Mutating a nanobody against a crab exonuclease domain-containing protein

The starting design was a 114-residue nanobody (VHH) set against a largely helical patch near the C-terminus of an exonuclease domain-containing protein from Eubrachyura. All structures and binding outcomes here were computed, not measured.

Target sequence: MSSDCSKDPEEGESMKEGMDSEEEEDAEDLGEEEEEDDEMDSDEEAEDPSLKEKIAWVDVETSGLDVDQDTIMEVAVVVTNSLLNVIAESPNLVLKVEDRLITNMKQPYQDQHTKTGLIERCKKSSLSLKAAEDQLLKFLGDHTEKDKTPLAGNSVNADKKKFLVKYLPRVMEHLQDRVVDVKSVKELCKSWYPDEFNSAPIPNESNTQVIERVRESIEELKYYKATLCNAVNVQL

Starting nanobody: QVQLQESGGGLVQAGGSLRLSCAASGSVTNIDKMGWYRQAPGKQREFVAISTLVEIVTAGSVKGRFTISRDNAKNTVYLQMNSLEPEDTAVYYCNVRTLTAKYWGQGTQVTVSA

Here is the predicted structure of the unmutated complex.
Amino acid sequence: MSSDCSKDPEEGESMKEGMDSEEEEDAEDLGEEEEEDDEMDSDEEAEDPSLKEKIAWVDVETSGLDVDQDTIMEVAVVVTNSLLNVIAESPNLVLKVEDRLITNMKQPYQDQHTKTGLIERCKKSSLSLKAAEDQLLKFLGDHTEKDKTPLAGNSVNADKKKFLVKYLPRVMEHLQDRVVDVKSVKELCKSWYPDEFNSAPIPNESNTQVIERVRESIEELKYYKATLCNAVNVQL
Amino acid sequence: QVQLQESGGGLVQAGGSLRLSCAASGSVTNIDKMGWYRQAPGKQREFVAISTLVEIVTAGSVKGRFTISRDNAKNTVYLQMNSLEPEDTAVYYCNVRTLTAKYWGQGTQVTVSA
Repeated sequence: MSSDCSKDPEEGESMKEGMDSEEEEDAEDLGEEEEEDDEMDSDEEAEDPSLKEKIAWVDVETSGLDVDQDTIMEVAVVVTNSLLNVIAESPNLVLKVEDRLITNMKQPYQDQHTKTGLIERCKKSSLSLKAAEDQLLKFLGDHTEKDKTPLAGNSVNADKKKFLVKYLPRVMEHLQDRVVDVKSVKELCKSWYPDEFNSAPIPNESNTQVIERVRESIEELKYYKATLCNAVNVQL
Repeated sequence: QVQLQESGGGLVQAGGSLRLSCAASGSVTNIDKMGWYRQAPGKQREFVAISTLVEIVTAGSVKGRFTISRDNAKNTVYLQMNSLEPEDTAVYYCNVRTLTAKYWGQGTQVTVSA
């Protein structure tokens, strides 16, 4: 769906302040195409999709830790259902960043983003923050309802959330004020199941794009869910 | 008390396949989770795959190449390993959890030569 993002209709004139800045299916039959094509792949749509809770997984890469002086460089969103199955993924959005911010970036961030190639990708990008937020809002509107979807991520409930509130305010207004932070579940796993904590999936260091890190966070939470929760015992 | 018997390890060349088995016996009526972990030399033990009564979770590093399956009538869990790479070289451990306890196998060595 996001393959058409090359034509952004809204390009603000400035990407700095003043910018502002946020499961289809079925399982039933209908006339002629009743349907068995719905059941083999997706039992999670056994319920009405409009009532099924979804989770919006968001991650960003920034130019530093100071929300007043630093900016978002890269952002991605993945929507899952409550069972952590992926429903849709946004594009991996790399933002245009002004040369002054790159020059002023503190050394650890400049070294990391040079090594991963993010600085070069930001220099080649023409995507403004406003246009990126417009794309993310359309993506979220296509897959979630306003005020019905919590935010999720790994260590998202701290510095990253400040950047999201400042730079993607319409995305944050769309989402519920609830957070699913994988780090919190990880800490409980460490306390209750230390062997399994020490065996959790290790991030792949060759995965440098934000969308890849979001996928890894979802997989990590699936591991903790399988580790920490018992299976459903409906016959008891 | 559950006893675990692992088998199927060995030496294989890159690109090859192996199938690991782990049979649980003893007090097996309450088994909830069965899974596989591995530990390479000098590294921490890492998750490979878990089968619960309702879902399967597989580590991203082996997704598409390794498949966990389970025969509940025999209380046996399998790990089919295809397209093996030298990085898959490790001791592979079976893990079984009941409602009250967890059990680890003795481990079986898998060695993938380049």

Numbering runs sequentially along each chain, without an antibody scheme. The nanobody's framework residues R45 and F47 hydrogen-bonded through their backbones to target S199, while Y37 and F47 lay against target Y223. CDR2 covered target K222, K225, A226 and A231. In CDR1, K33 reached the backbone of target C229, and in CDR3, K102 formed salt bridges with target D195 and E196. All mutations below are in the nanobody.

1. I50Y replaced a CDR2 isoleucine that rested on target Y223 and A226. Its predicted effect on binding: a large impairment. The design had no reliable placement, so its contacts were unknown. A tyrosine ring may have been too bulky for a site so close to the helix.

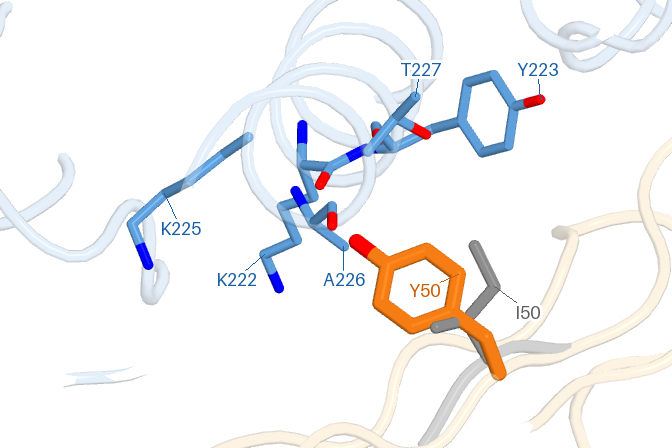
I50Y overlaid on the earlier pose near target Y223 and A226, with the old side chain gray, the new one orange and target residues blue. Dashes in these pictures mark polar contacts in a single prediction; the text counts only contacts that most of the models share.

2. D32L, E55W and L99F came together. Nanobody E55 had a salt bridge to target K225, while D32 and L99 only grazed the target around N230. The thing to know about this set is that it greatly weakened the predicted interaction. No dependable pose emerged. Losing the salt bridge was a plausible cause, though any of the three hydrophobic replacements could have contributed.

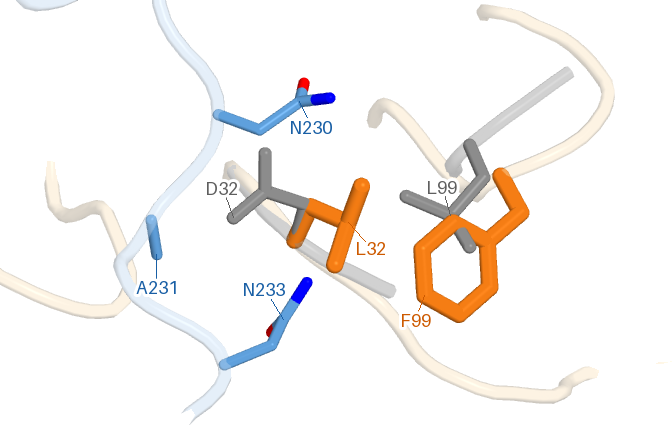
D32L and L99F overlaid on the earlier pose, with target N230, A231 and N233.

3. L53A shortened a CDR2 leucine lying against target A231, and A59L enlarged a residue with no lasting contact. There was reason to expect that the pair made binding stronger, and it became the running best. The new L59 settled on target P201, while A53 only brushed target A231. In the shifted pose, nanobody I50 moved from target Y223 to T227, nanobody F47 left target P201, and nanobody V54 left target A231. Leucine against the proline ring may have supplied the gain, but neither mutation was tried alone.

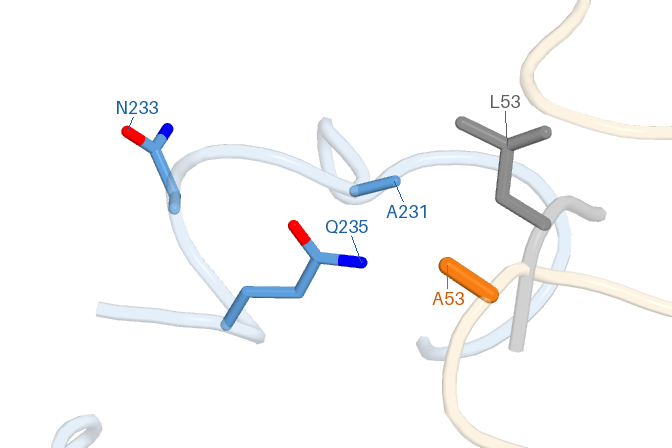
L53A with target A231, N233 and Q235.

4. T52I, V54I and L99S changed residues that did little at the interface: T52 lightly touched target A226, and the others had no steady partner. Per the model, the trio probably impaired recognition severely. The nanobody could not be placed with confidence, and the old contacts do not explain so large a loss.

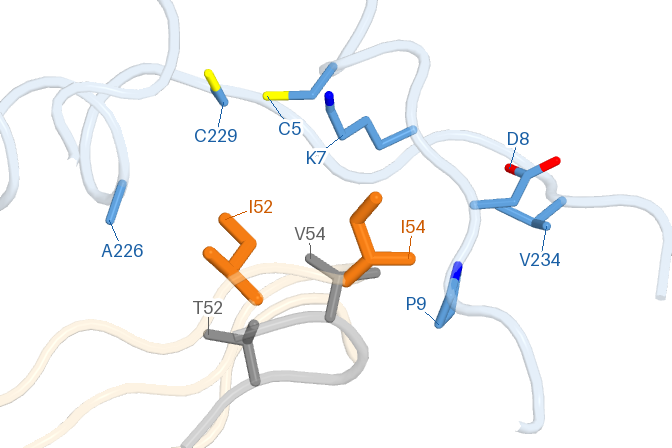
V54I and T52I with target residues including A226, C229 and V234.

5. K33Y removed the CDR1 lysine that lay against target T227 and hydrogen-bonded to the backbone of target A226 and C229. Relative to the running best, it sharply weakened the modelled association. No trustworthy pose remained. Lysine's flexible, charged tip suits the exposed carbonyls at a helix end, and a rigid, neutral tyrosine presumably could not substitute.

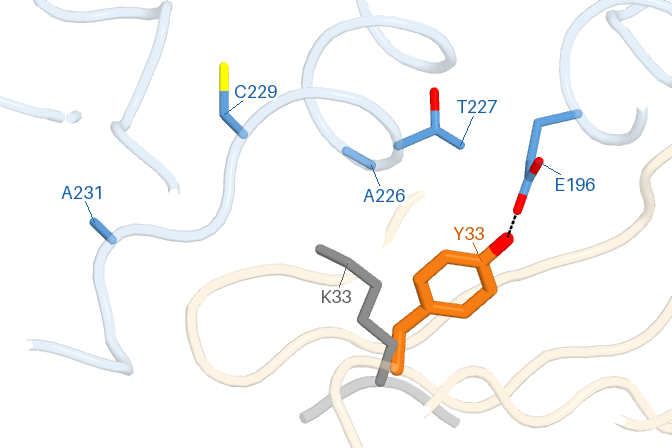
K33Y with target A226, T227 and C229.

6. E55Q neutralized the glutamate paired with target K225. Its computed effect on binding: an impairment. The glutamine still hydrogen-bonded to that lysine, but the pose shifted and nanobody K33 lost its bond to the target A226 backbone. A neutral hydrogen bond was probably a poor exchange when no other acid took over the salt bridge.

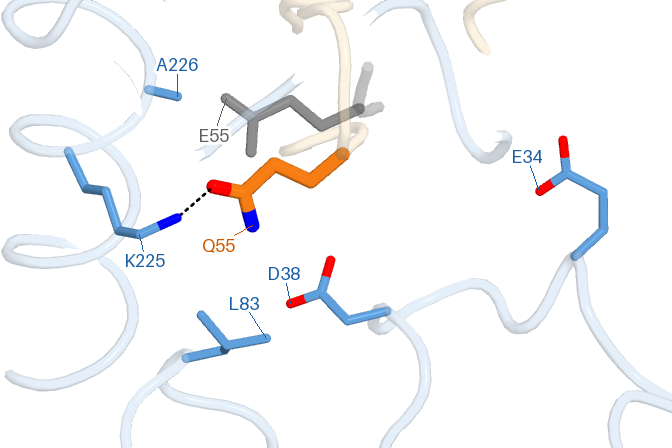
E55Q with target L83, K225 and A226.

7. V28I in CDR1 and V54E in CDR2 replaced valines that had no persistent target contact. The thing to know about this pair is that it weakened the modelled interaction. The nanobody took a different pose, with its E54 against target A231 and V232 and hydrogen-bonded to the latter's backbone. Nanobody I28 remained unengaged. The new contacts apparently did not make up for leaving the earlier arrangement.

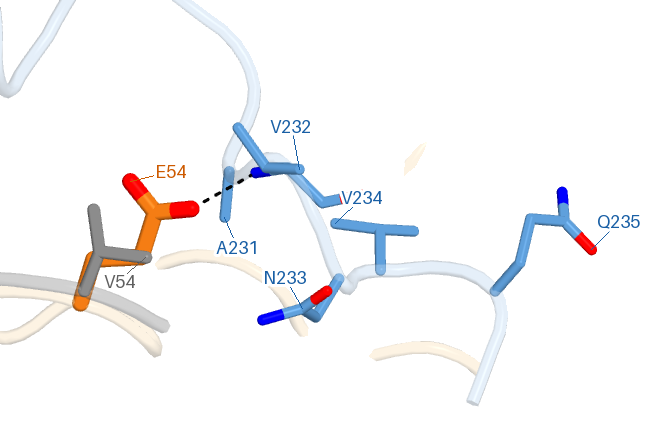
V54E with target A231 through Q235.

8. V54E, E55Q and I56D rewrote a CDR2 stretch in which only E55 had a steady partner, target K225. There was reason to expect stronger binding from this combination, and it joined L53A and A59L in the running best. With a shift in pose, nanobody E54 took over the salt bridge, Q55 hydrogen-bonded to the backbone of target L83, and D56 found no lasting contact. Two of these mutations had appeared in losing designs. Together they may have preserved the charge pair while adding a new bond, although a contribution from I56D cannot be excluded.

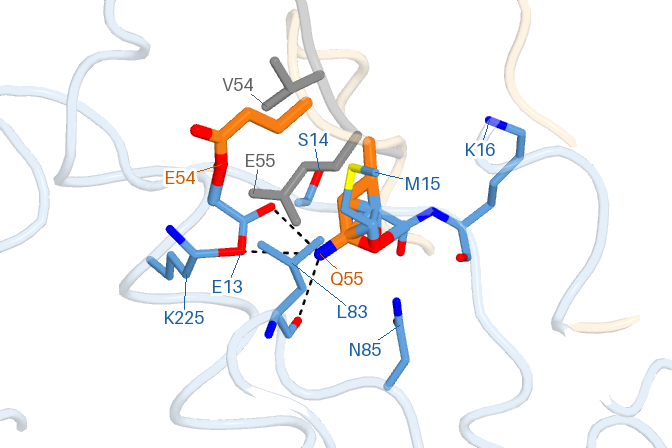
E55Q and V54E, with the old nanobody overlaid on the new pose near target L83, N85 and K225.

9. D32Q changed an aspartate that skimmed target N230 and A231, and Q55T shortened the glutamine bonded to target L83. Per the model, the two probably did heavy damage to recognition. The pose was too uncertain to read. Threonine may have been too short to reach the target backbone, or the aspartate may have helped shape CDR1.

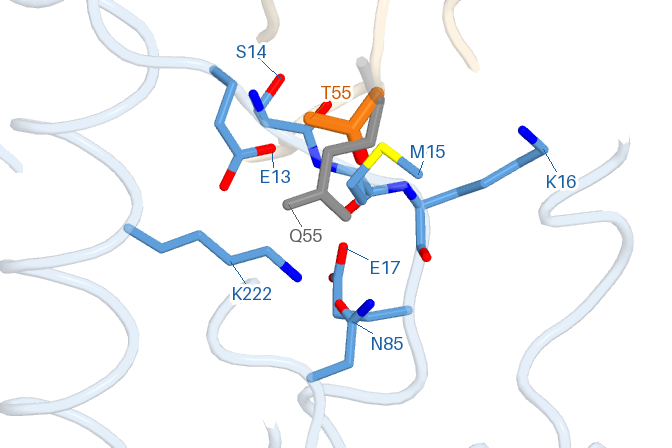
Q55T overlaid on the earlier pose, with target E13 through E17, N85 and K222.

10. Q55H and R97A replaced side chains that hydrogen-bonded to the target backbone at L83 and T227, respectively. Relative to the running best, they greatly weakened the predicted association. Both bonds disappeared, the histidine only brushed target K225, and the alanine had no steady partner. The pose also shifted, and nanobody G60 lost its backbone bond to target E219. These losses probably added up, though this design could not apportion them between the mutations.

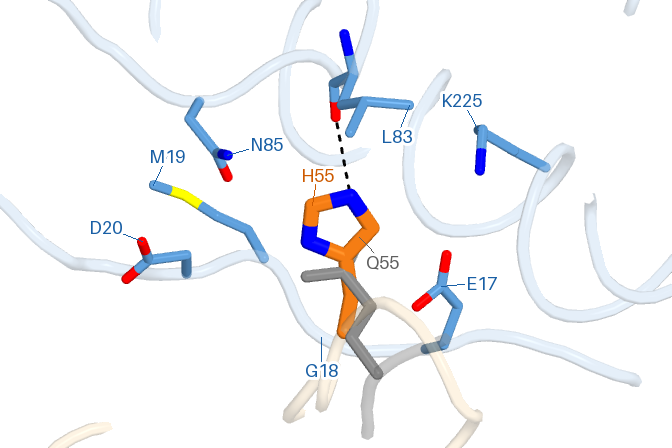
Q55H with target L83, N85 and K225.

11. R97I alone replaced the CDR3 arginine bonded to the backbone of target T227. Its predicted effect on binding: a probable wash, so the running best stayed. The pose shifted and the isoleucine made no steady contact. The arginine's bond therefore looked dispensable, which casts suspicion on Q55H in the previous design, although alanine and isoleucine need not behave alike.

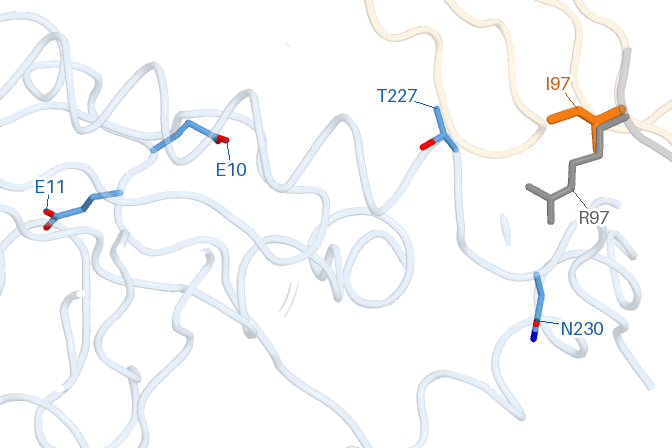
R97I with target E10, E11, T227 and N230.

12. R97Y exchanged the same arginine, still bonded to target T227, for tyrosine. The thing to know about R97Y is that it strengthened the predicted interaction, and it was carried forward. The tyrosine hydrogen-bonded to target E196. As the pose adjusted, nanobody K33 gained a bond to the target T227 backbone, and nanobody K102 gained a salt bridge to target D195. Since isoleucine had brought no gain, the benefit likely came from a hydroxyl reaching the acidic patch, more than from removing the arginine.

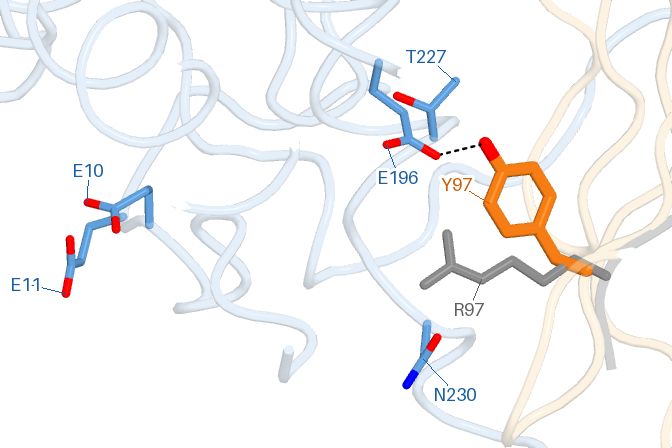
R97Y with target E196, T227 and N230.

13. T52I, Q55F and Y97N altered three contacting residues. The threonine sat against target A226, the glutamine bonded to target L83 and N85, and the tyrosine bonded to target E196. There was reason to expect that the set made binding far weaker. No credible pose was found. Phenylalanine cannot make glutamine's side-chain hydrogen bonds, asparagine lacks tyrosine's reach, and isoleucine may have crowded the helix, so any of them could have been responsible.

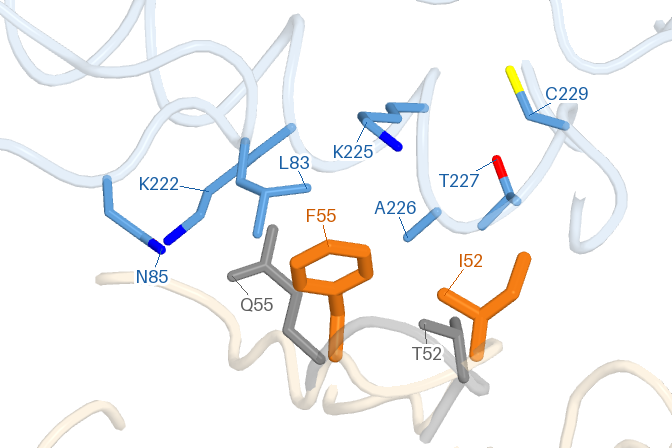
Q55F and T52I overlaid on the earlier pose, with target L83, N85 and A226.

14. Q55E and Y97W replaced the glutamine bonded to target L83 and N85 and the tyrosine bonded to target E196. Per the model, they probably impaired recognition by a wide margin. In a shifted pose, the glutamate paired with target K225 and the tryptophan lay against target Y193, while nanobody F47 and I50 gained packing on target T227 and A226, respectively. These contacts apparently could not replace the lost hydrogen bonds. Consecutive acids at nanobody positions 54 to 56 may also have repelled one another.

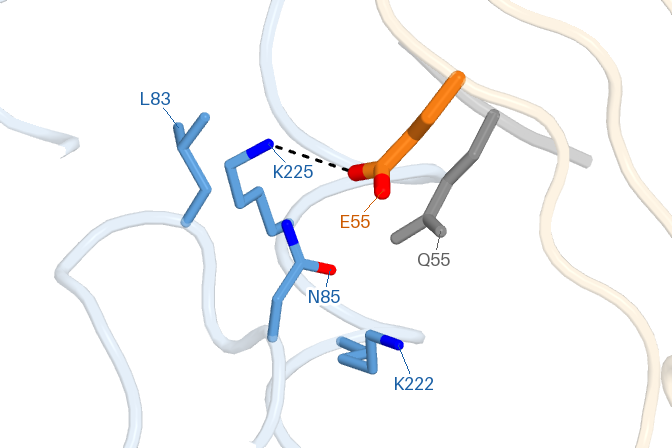
Q55E with target L83, N85, K222 and K225.

The overall best was design 12, carrying L53A, V54E, E55Q, I56D, A59L and R97Y. Its interface was confidently modelled, and it was predicted to bind far better than the start.

Final nanobody: QVQLQESGGGLVQAGGSLRLSCAASGSVTNIDKMGWYRQAPGKQREFVAISTAEQDVTLGSVKGRFTISRDNAKNTVYLQMNSLEPEDTAVYYCNVYTLTAKYWGQGTQVTVSA

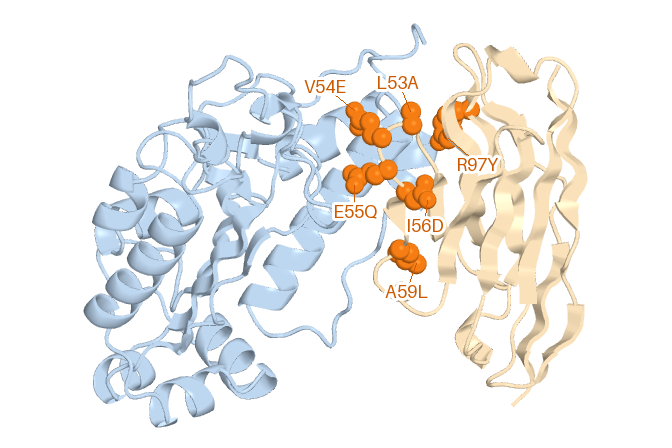
The whole final complex, with the target pale blue, the nanobody pale orange and side chains that differ from the start as orange spheres.

For this target, the predictions favored lysine at nanobody position 33, bonding to the backbone of target A226, T227 and C229. They favored an acid paired with target K225, best arranged as glutamate at 54 beside a glutamine at 55 that reached target L83 and N85. The target's acidic D195 and E196 were served by tyrosine at 97 and the unchanged lysine at 102. Modestly sized side chains at 50, 52 and 57 fitted against the target helix, leucine at 59 covered target P201, and the framework held target S199 and Y223.

The predictions disfavored tyrosine at nanobody positions 33 and 50, and leaving target K225 without an acidic partner. Designs also fared poorly when they had acids at both 54 and 55, put isoleucine at 52, or replaced nanobody D32 or Q55, though each of those changes came with other mutations.